Scientist: The target is small ribosomal subunit protein bS6m from Propithecus coquereli: MPRYELALILKAMQRPETAAALKRTIEALMDRGAVVRALENLGERALPYKMSVHSQRHSRGGYFLVDFYAPTTAVESMMEHLSRDIDVIRPNIIKHPLTQEVKECEGIVPVPLEEKLYSTKKKKK

The starting antibody Fv, with heavy (HC) and light (LC) chains each numbered sequentially, is: VH: QVQLQQSGTELKKPGASVKISCKATGYTYTSGYIEWIKQRPGHGLEWIGEIHQKYGDTNYNENFKGKATFTANTSSNTVYMQLSSLTSEDSAVYYCARENFFIGFEYWGQGTLVTVSA VL: DIVMTQSQKFMSTSVGDRVSVTCKASQNIDDFLAWYQEKPGQSPKTLIYSADTRFSGVPDRFTGSASGTDFTLTITNVQSEDLAEYFCQQFYRYPFTFGGGTKLEIK

Modelled complex:
Amino acid sequence: MPRYELALILKAMQRPETAAALKRTIEALMDRGAVVRALENLGERALPYKMSVHSQRHSRGGYFLVDFYAPTTAVESMMEHLSRDIDVIRPNIIKHPLTQEVKECEGIVPVPLEEKLYSTKKKKK
Amino acid sequence: QVQLQQSGTELKKPGASVKISCKATGYTYTSGYIEWIKQRPGHGLEWIGEIHQKYGDTNYNENFKGKATFTANTSSNTVYMQLSSLTSEDSAVYYCARENFFIGFEYWGQGTLVTVSA
Amino acid sequence: DIVMTQSQKFMSTSVGDRVSVTCKASQNIDDFLAWYQEKPGQSPKTLIYSADTRFSGVPDRFTGSASGTDFTLTITNVQSEDLAEYFCQQFYRYPFTFGGGTKLEIK
Repeated sequence: MPRYELALILKAMQRPETAAALKRTIEALMDRGAVVRALENLGERALPYKMSVHSQRHSRGGYFLVDFYAPTTAVESMMEHLSRDIDVIRPNIIKHPLTQEVKECEGIVPVPLEEKLYSTKKKKK
Repeated sequence: QVQLQQSGTELKKPGASVKISCKATGYTYTSGYIEWIKQRPGHGLEWIGEIHQKYGDTNYNENFKGKATFTANTSSNTVYMQLSSLTSEDSAVYYCARENFFIGFEYWGQGTLVTVSA
Repeated sequence: DIVMTQSQKFMSTSVGDRVSVTCKASQNIDDFLAWYQEKPGQSPKTLIYSADTRFSGVPDRFTGSASGTDFTLTITNVQSEDLAEYFCQQFYRYPFTFGGGTKLEIK
């Protein structure tokens, strides 16, 4: 199974509500045949611009990364599921980047958080 | 396996400050929150707050705002807690711990004893 | 703040016995409850998370359970090395809070 990374911005919520949204997300991944490897909590921070989703404007969000394996066919279904979740400001699933430690004067640099969350992909013409 | 190594015992006078380190080893990185916990004899455990190892954002227990200040050095996988204006009530063992959102305090440091006396 | 109450500060038992350490949350915390063991001269170690899930390397004689806001750590076939103080902790809402601890003595 290919390896993916879900970059997830949730509504700024209290910890119990955030936990419920994360549990729903992980369960939805597993229901689609995914194997979740890790969840990274990147903390709550300001959005780069105010975002209006699900009839609410947001200026802050809770940022998370989910590392998982899944069938290629699960990705589109999972994105549709996340788009309907009222607590999700922005989902983005990308193929897991090759991450290597940065060495002085050389090396592969990890993808910046902004690219993981706001990648532009082929929507540009 | 993750290990958290704290700096050693501190003896301080009232009014001084102290800076305690917590260095994470034994893992490659996924980053996370490091928690700080105070343990006084007979008073149990008290959560001081947390700092993100990589991004440096902090959450403080209201009771420790103005007392504790967290900083991080991402290149060395080390976080710090500074305690200011020490009093005898600051005499305690201080722990750092690695947080996991669903596990809680997954791995604990060995503790740092701070003694404040005239 | 969520208050975590461990009503028994001290408990005494014998090797081979069964003992239960209790913890009550002042409000709903779902399963965001951990149990820690602090042996004399050692730092705390995680025993149980998600109220009922054993942490890696924890013997299966340690079990956690929950009923509403009442949480229980049960130790079966108690061993002499189980001499420790046991803390519950909620990580459901800030500030994170701990129970007062229960010291288990082994005869």

Colleague: All structures and binding effects here are computed, not measured.

Scientist: What does LC Y92E do?

Colleague: Predicted binding is weaker. The tyrosine rests against target P16, whereas the glutamate mutant has no reliable docked position. A charged side chain is probably a poor partner for proline's nonpolar ring.

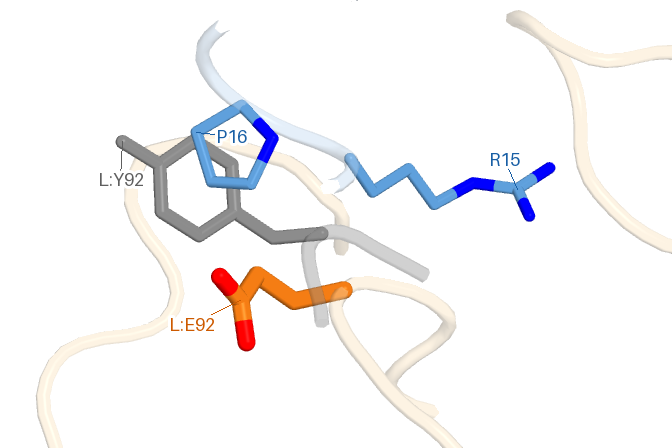
LC Y92E near target R15 and P16, with the old side chain gray, the new one orange and target residues blue. The close-ups each come from a single predicted structure, whose polar contacts are dashed; some don't hold up in repeat predictions, and the text doesn't count them.

Scientist: How about LC F32L with LC R93W?

Colleague: The pair is predicted to be very damaging. LC F32 originally lies against target A19, and LC R93 against target P16. The mutant cannot be placed with confidence, and either the lost ring or the bulky tryptophan could be responsible.

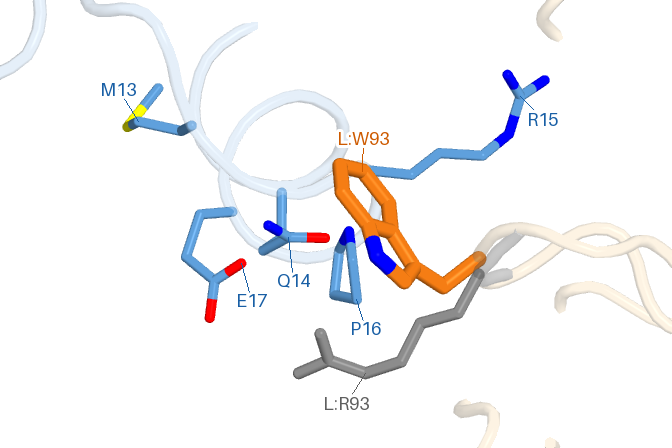
LC R93W overlaid on the earlier pose, beside target Q14, R15, P16 and E17.

Scientist: And HC F101R together with LC F32W?

Colleague: That comes out far behind in the prediction. HC F101 nestles among target R15, T18, A19, L22 and F64, and its backbone hydrogen-bonds to R15. Arginine would bring charge into a largely nonpolar patch beside another arginine, while tryptophan might crowd target A19. No dependable pose emerges, and the two effects cannot be separated.

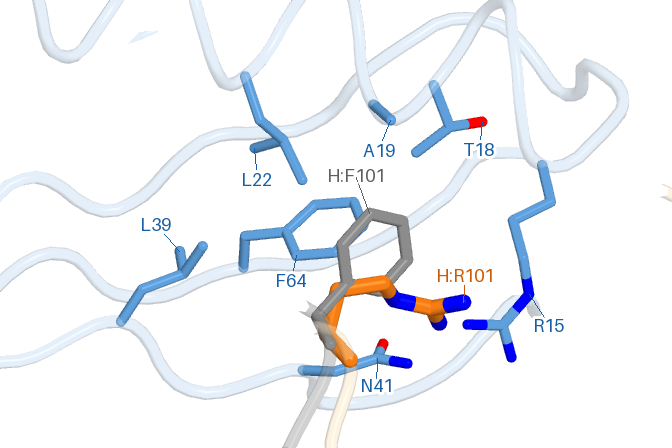
HC F101R among target R15, T18, A19, L22 and F64.

Scientist: What happens with HC Y55F?

Colleague: Predicted binding is much stronger, making this the current lead. Phenylalanine keeps the tyrosine's contacts with target L42 and R45 and adds target L113. Shedding the hydroxyl plausibly suits these leucine-rich surroundings.

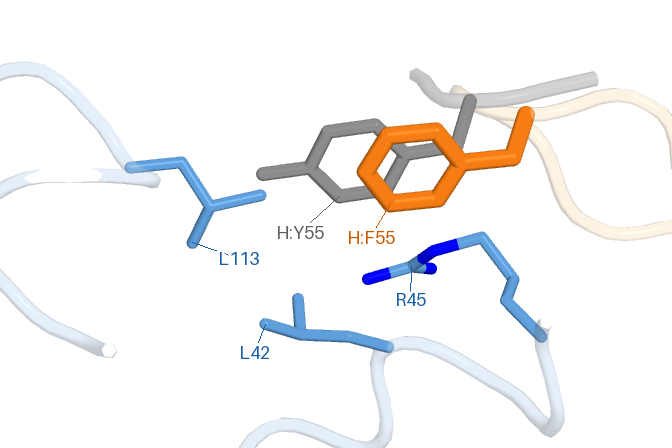
HC Y55F with target L42, R45 and L113.

Scientist: What if HC S31G is added to that?

Colleague: The predicted effect is strongly negative. Serine hydrogen-bonds to target E40 through both side chain and backbone, while glycine only grazes it, and HC T30 loses its E40 contact too. HC Y29 gains contacts with target A38 and D67, and HC D57 a salt bridge with target R45, but in this background they apparently cannot compensate.

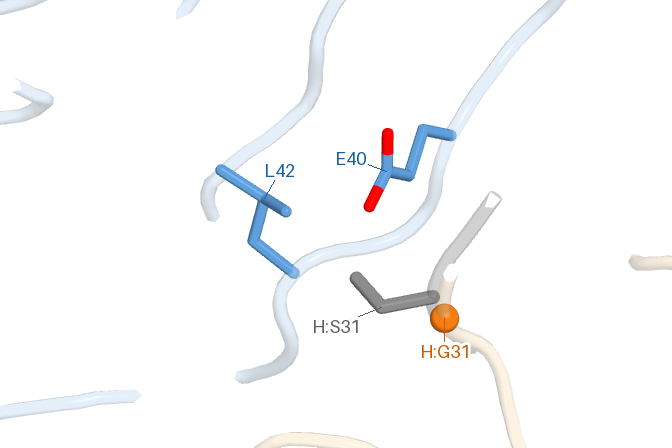
HC S31G beside target E40 and L42.

Scientist: How does HC Y33H with HC F55L fare?

Colleague: It is predicted to be highly deleterious. In the current lead, HC Y33 covers target N41 and G43, and HC F55 meets target L42, R45 and L113. The mutant's placement is uncertain. Histidine may cover that strand less well, but neither mutation is tested alone.

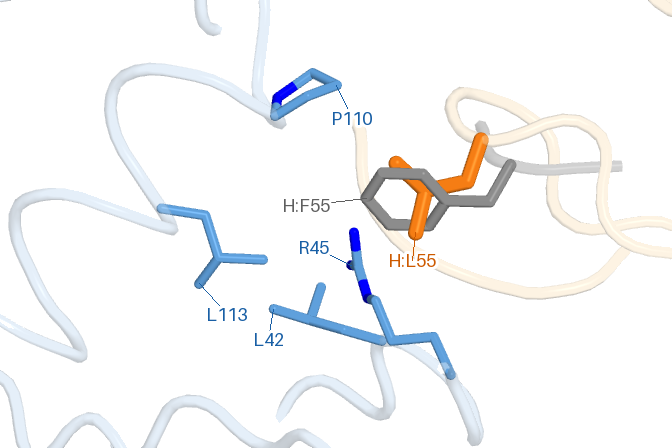
HC F55L near target L42, R45, P110 and L113.

Scientist: What about HC F55A with LC Y92L?

Colleague: This mutant comes out ahead in the prediction and becomes the current lead. Alanine retains only the target R45 contact, and leucine takes over against target P16. Meanwhile HC H52 reaches target G43, HC D57 hydrogen-bonds to the backbone of target E44, and LC D30 forms a salt bridge with target K23. Smaller side chains may let the loops settle closer, though the credit belongs to the pair.

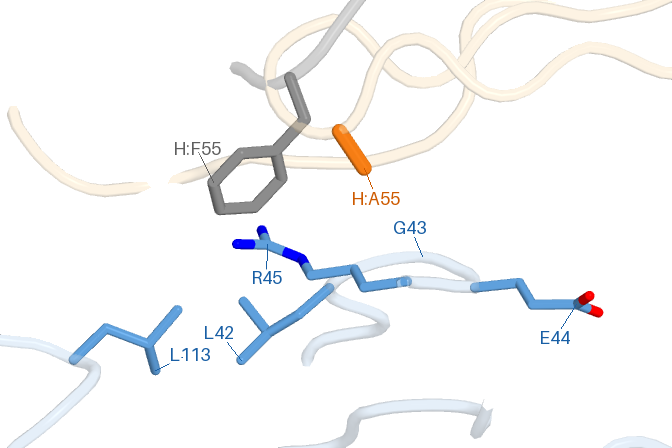
HC F55A alongside target L42, G43, E44, R45 and L113.

Scientist: What is the effect of LC F91Q?

Colleague: Predicted binding is far weaker, with no trustworthy pose. LC F91 hydrogen-bonds to target R15 through its backbone, which glutamine could also do, so that contact does not explain the result. Perhaps an aromatic ring holds the loop in shape.

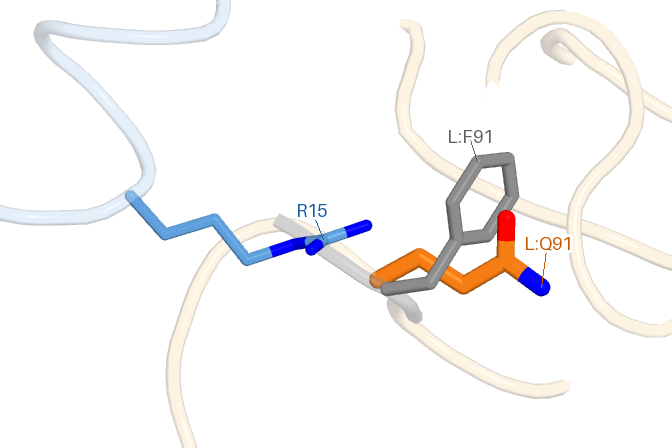
LC F91Q superimposed on the earlier pose, near target R15.

Scientist: And HC D57I plus LC R93K?

Colleague: Together they are predicted to be severely damaging, and the docking becomes uncertain. Isoleucine cannot reproduce the aspartate's side-chain hydrogen bond to the backbone of target E44. Lysine keeps the positive charge but may fit target P16 differently from arginine. Either could matter.

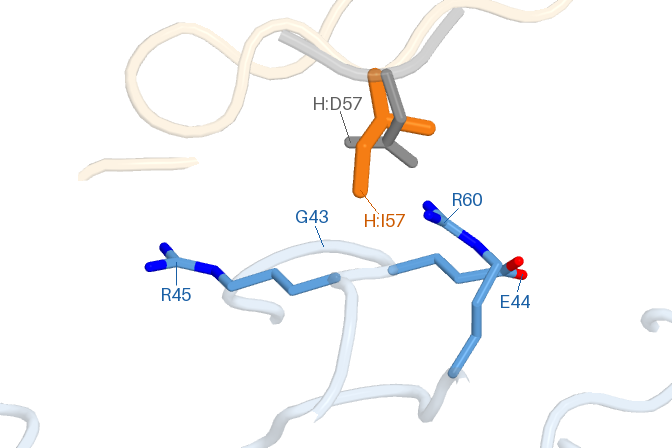
HC D57I overlaid on the earlier pose, with target G43, E44, R45 and R60.

Scientist: Where does HC N100D with HC F101H land?

Colleague: Far behind the current lead in the prediction. HC N100 only brushes target L39, whereas HC F101 sits against target R15, T18, A19 and L22. The mutant has no convincing arrangement to inspect, but adding a charge and a more polar ring may be costly beside this nonpolar patch.

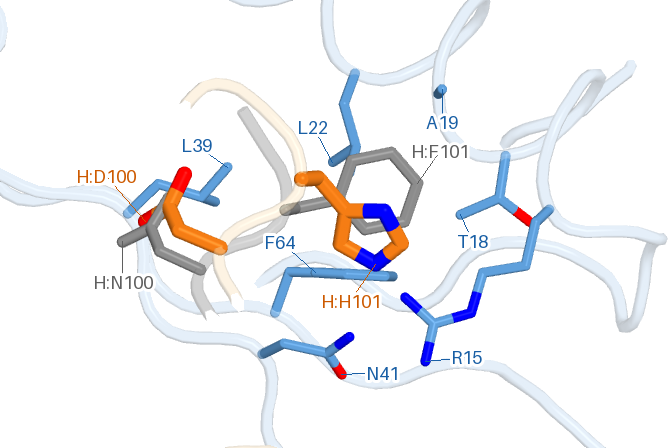
HC N100D and HC F101H near target R15, T18, A19, L22 and L39.

Scientist: What does HC H52S do?

Colleague: Its predicted effect is sharply negative. Histidine hydrogen-bonds to the backbone of target N41 and L42 and lies against L42 and G43. Serine hardly reaches L42 or G43, and HC S31 also loses both hydrogen bonds to target E40. The histidine's reach seems to secure neighboring contacts along the strand.

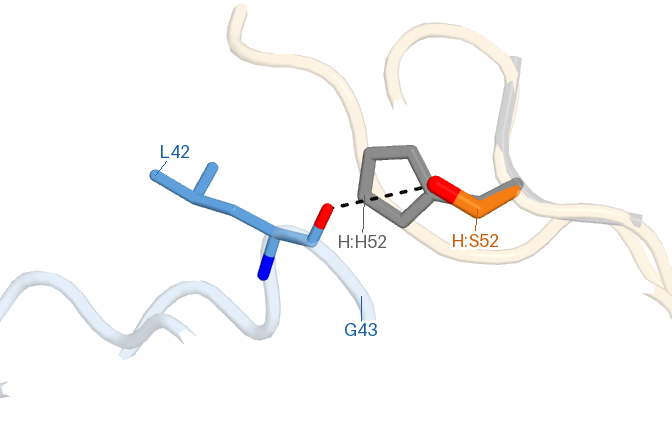
HC H52S by target L42 and G43, with the old binder overlaid on the new pose.

Scientist: How about LC Y94F with LC F96M?

Colleague: Predicted binding is weaker. Both original rings press against target R15. LC F94 still does, but LC M96 makes only glancing contact. Aromatic faces suit arginine's flat, charged group, so losing one is a plausible cause, although the missing hydroxyl could also contribute.

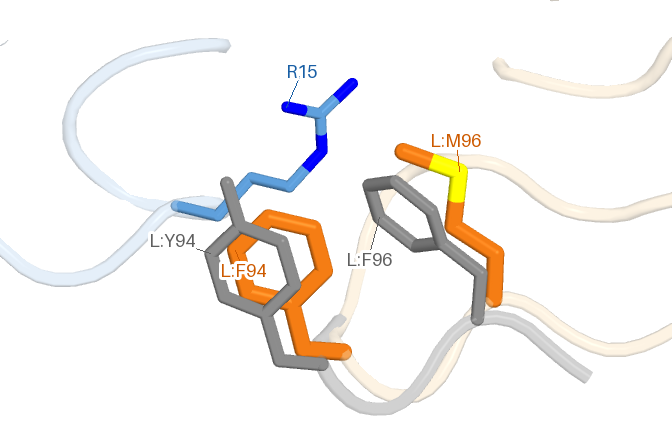
LC Y94F and LC F96M around target R15.

Scientist: And HC S31G combined with LC F91Y?

Colleague: The combination is predicted to be beneficial and becomes the current lead. LC Y91 preserves the aromatic ring and the backbone hydrogen bond to target R15. Glycine again gives up the bonds to target E40, only skimming E40 and N41, but now HC T30 hydrogen-bonds to E40 and contacts target L42. That may explain the contrast with HC S31G alone. The background has also changed since then, so LC F91Y cannot take sole credit.

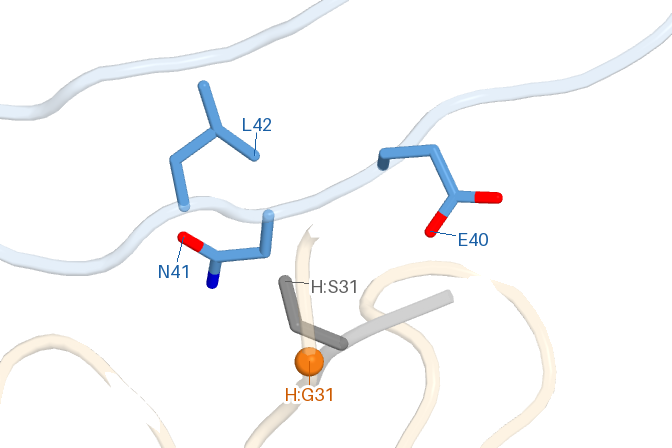
HC S31G next to target E40, N41 and L42.

Scientist: What about HC Y33L with LC Y94K?

Colleague: They are predicted to be strongly deleterious. Leucine keeps the tyrosine's contact with target G43 but loses N41. Lysine, replacing a ring against target R15, finds no stable partner, possibly because like charges repel. The pose shifts, and HC T30 and H52 lose strand contacts. New hydrogen bonds from HC E99 to target N41 and HC F101 to target R15, plus an F101 contact with target F64, seem insufficient.

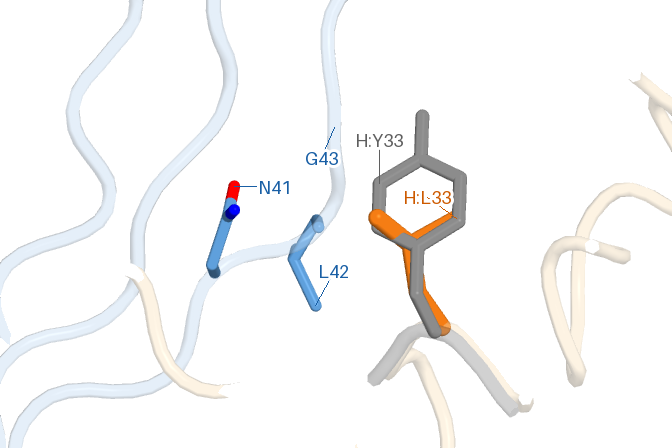
HC Y33L near target N41, L42 and G43, with the old binder superimposed on the new pose.

Scientist: Which design is best overall?

Colleague: The one carrying HC S31G, HC Y55A, LC F91Y and LC Y92L. Its predicted binding is much stronger than the starting antibody's, and its interface is modelled with confidence: VH: QVQLQQSGTELKKPGASVKISCKATGYTYTGGYIEWIKQRPGHGLEWIGEIHQKAGDTNYNENFKGKATFTANTSSNTVYMQLSSLTSEDSAVYYCARENFFIGFEYWGQGTLVTVSA VL: DIVMTQSQKFMSTSVGDRVSVTCKASQNIDDFLAWYQEKPGQSPKTLIYSADTRFSGVPDRFTGSASGTDFTLTITNVQSEDLAEYFCQQYLRYPFTFGGGTKLEIK

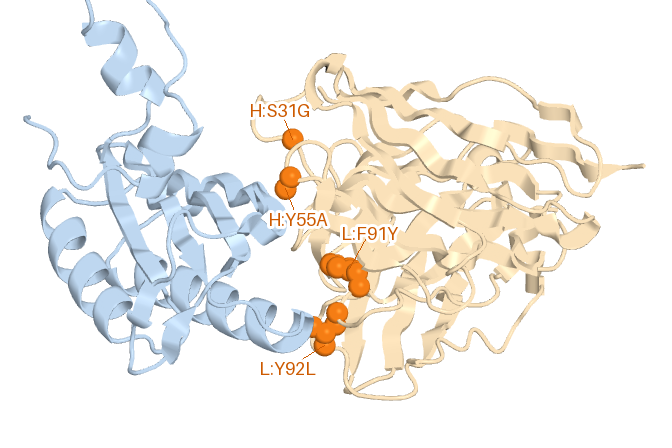
The final complex, with the target pale blue, the binder pale orange and side chains differing from the start as orange spheres.

Scientist: So what does this target want from a binder?

Colleague: On the helical side, the predictions favor hydrophobic rings at HC 101 and 102, covering target A19, L22 and their neighbors. Target R15 is best met by aromatics at LC 91, 94 and 96, plus acidic HC E99. Acidic LC D30 and D31 pair with target K23, and nonpolar LC L92 suits target P16.

Along the strand, they favor HC Y33 for coverage, HC H52 and D57 for bonds to the target backbone, and a hydrogen-bond partner for target E40, such as HC T30 or S31. HC 55 does well with phenylalanine or, alongside LC L92, alanine.

They disfavor glutamate at LC 92, glutamine at LC 91, serine at HC 52, and dropping the HC S31 bonds without a replacement. Polar or charged residues at HC 101 and replacements for HC Y33 or LC F32 and R93 also look risky, though that evidence comes only from paired mutations.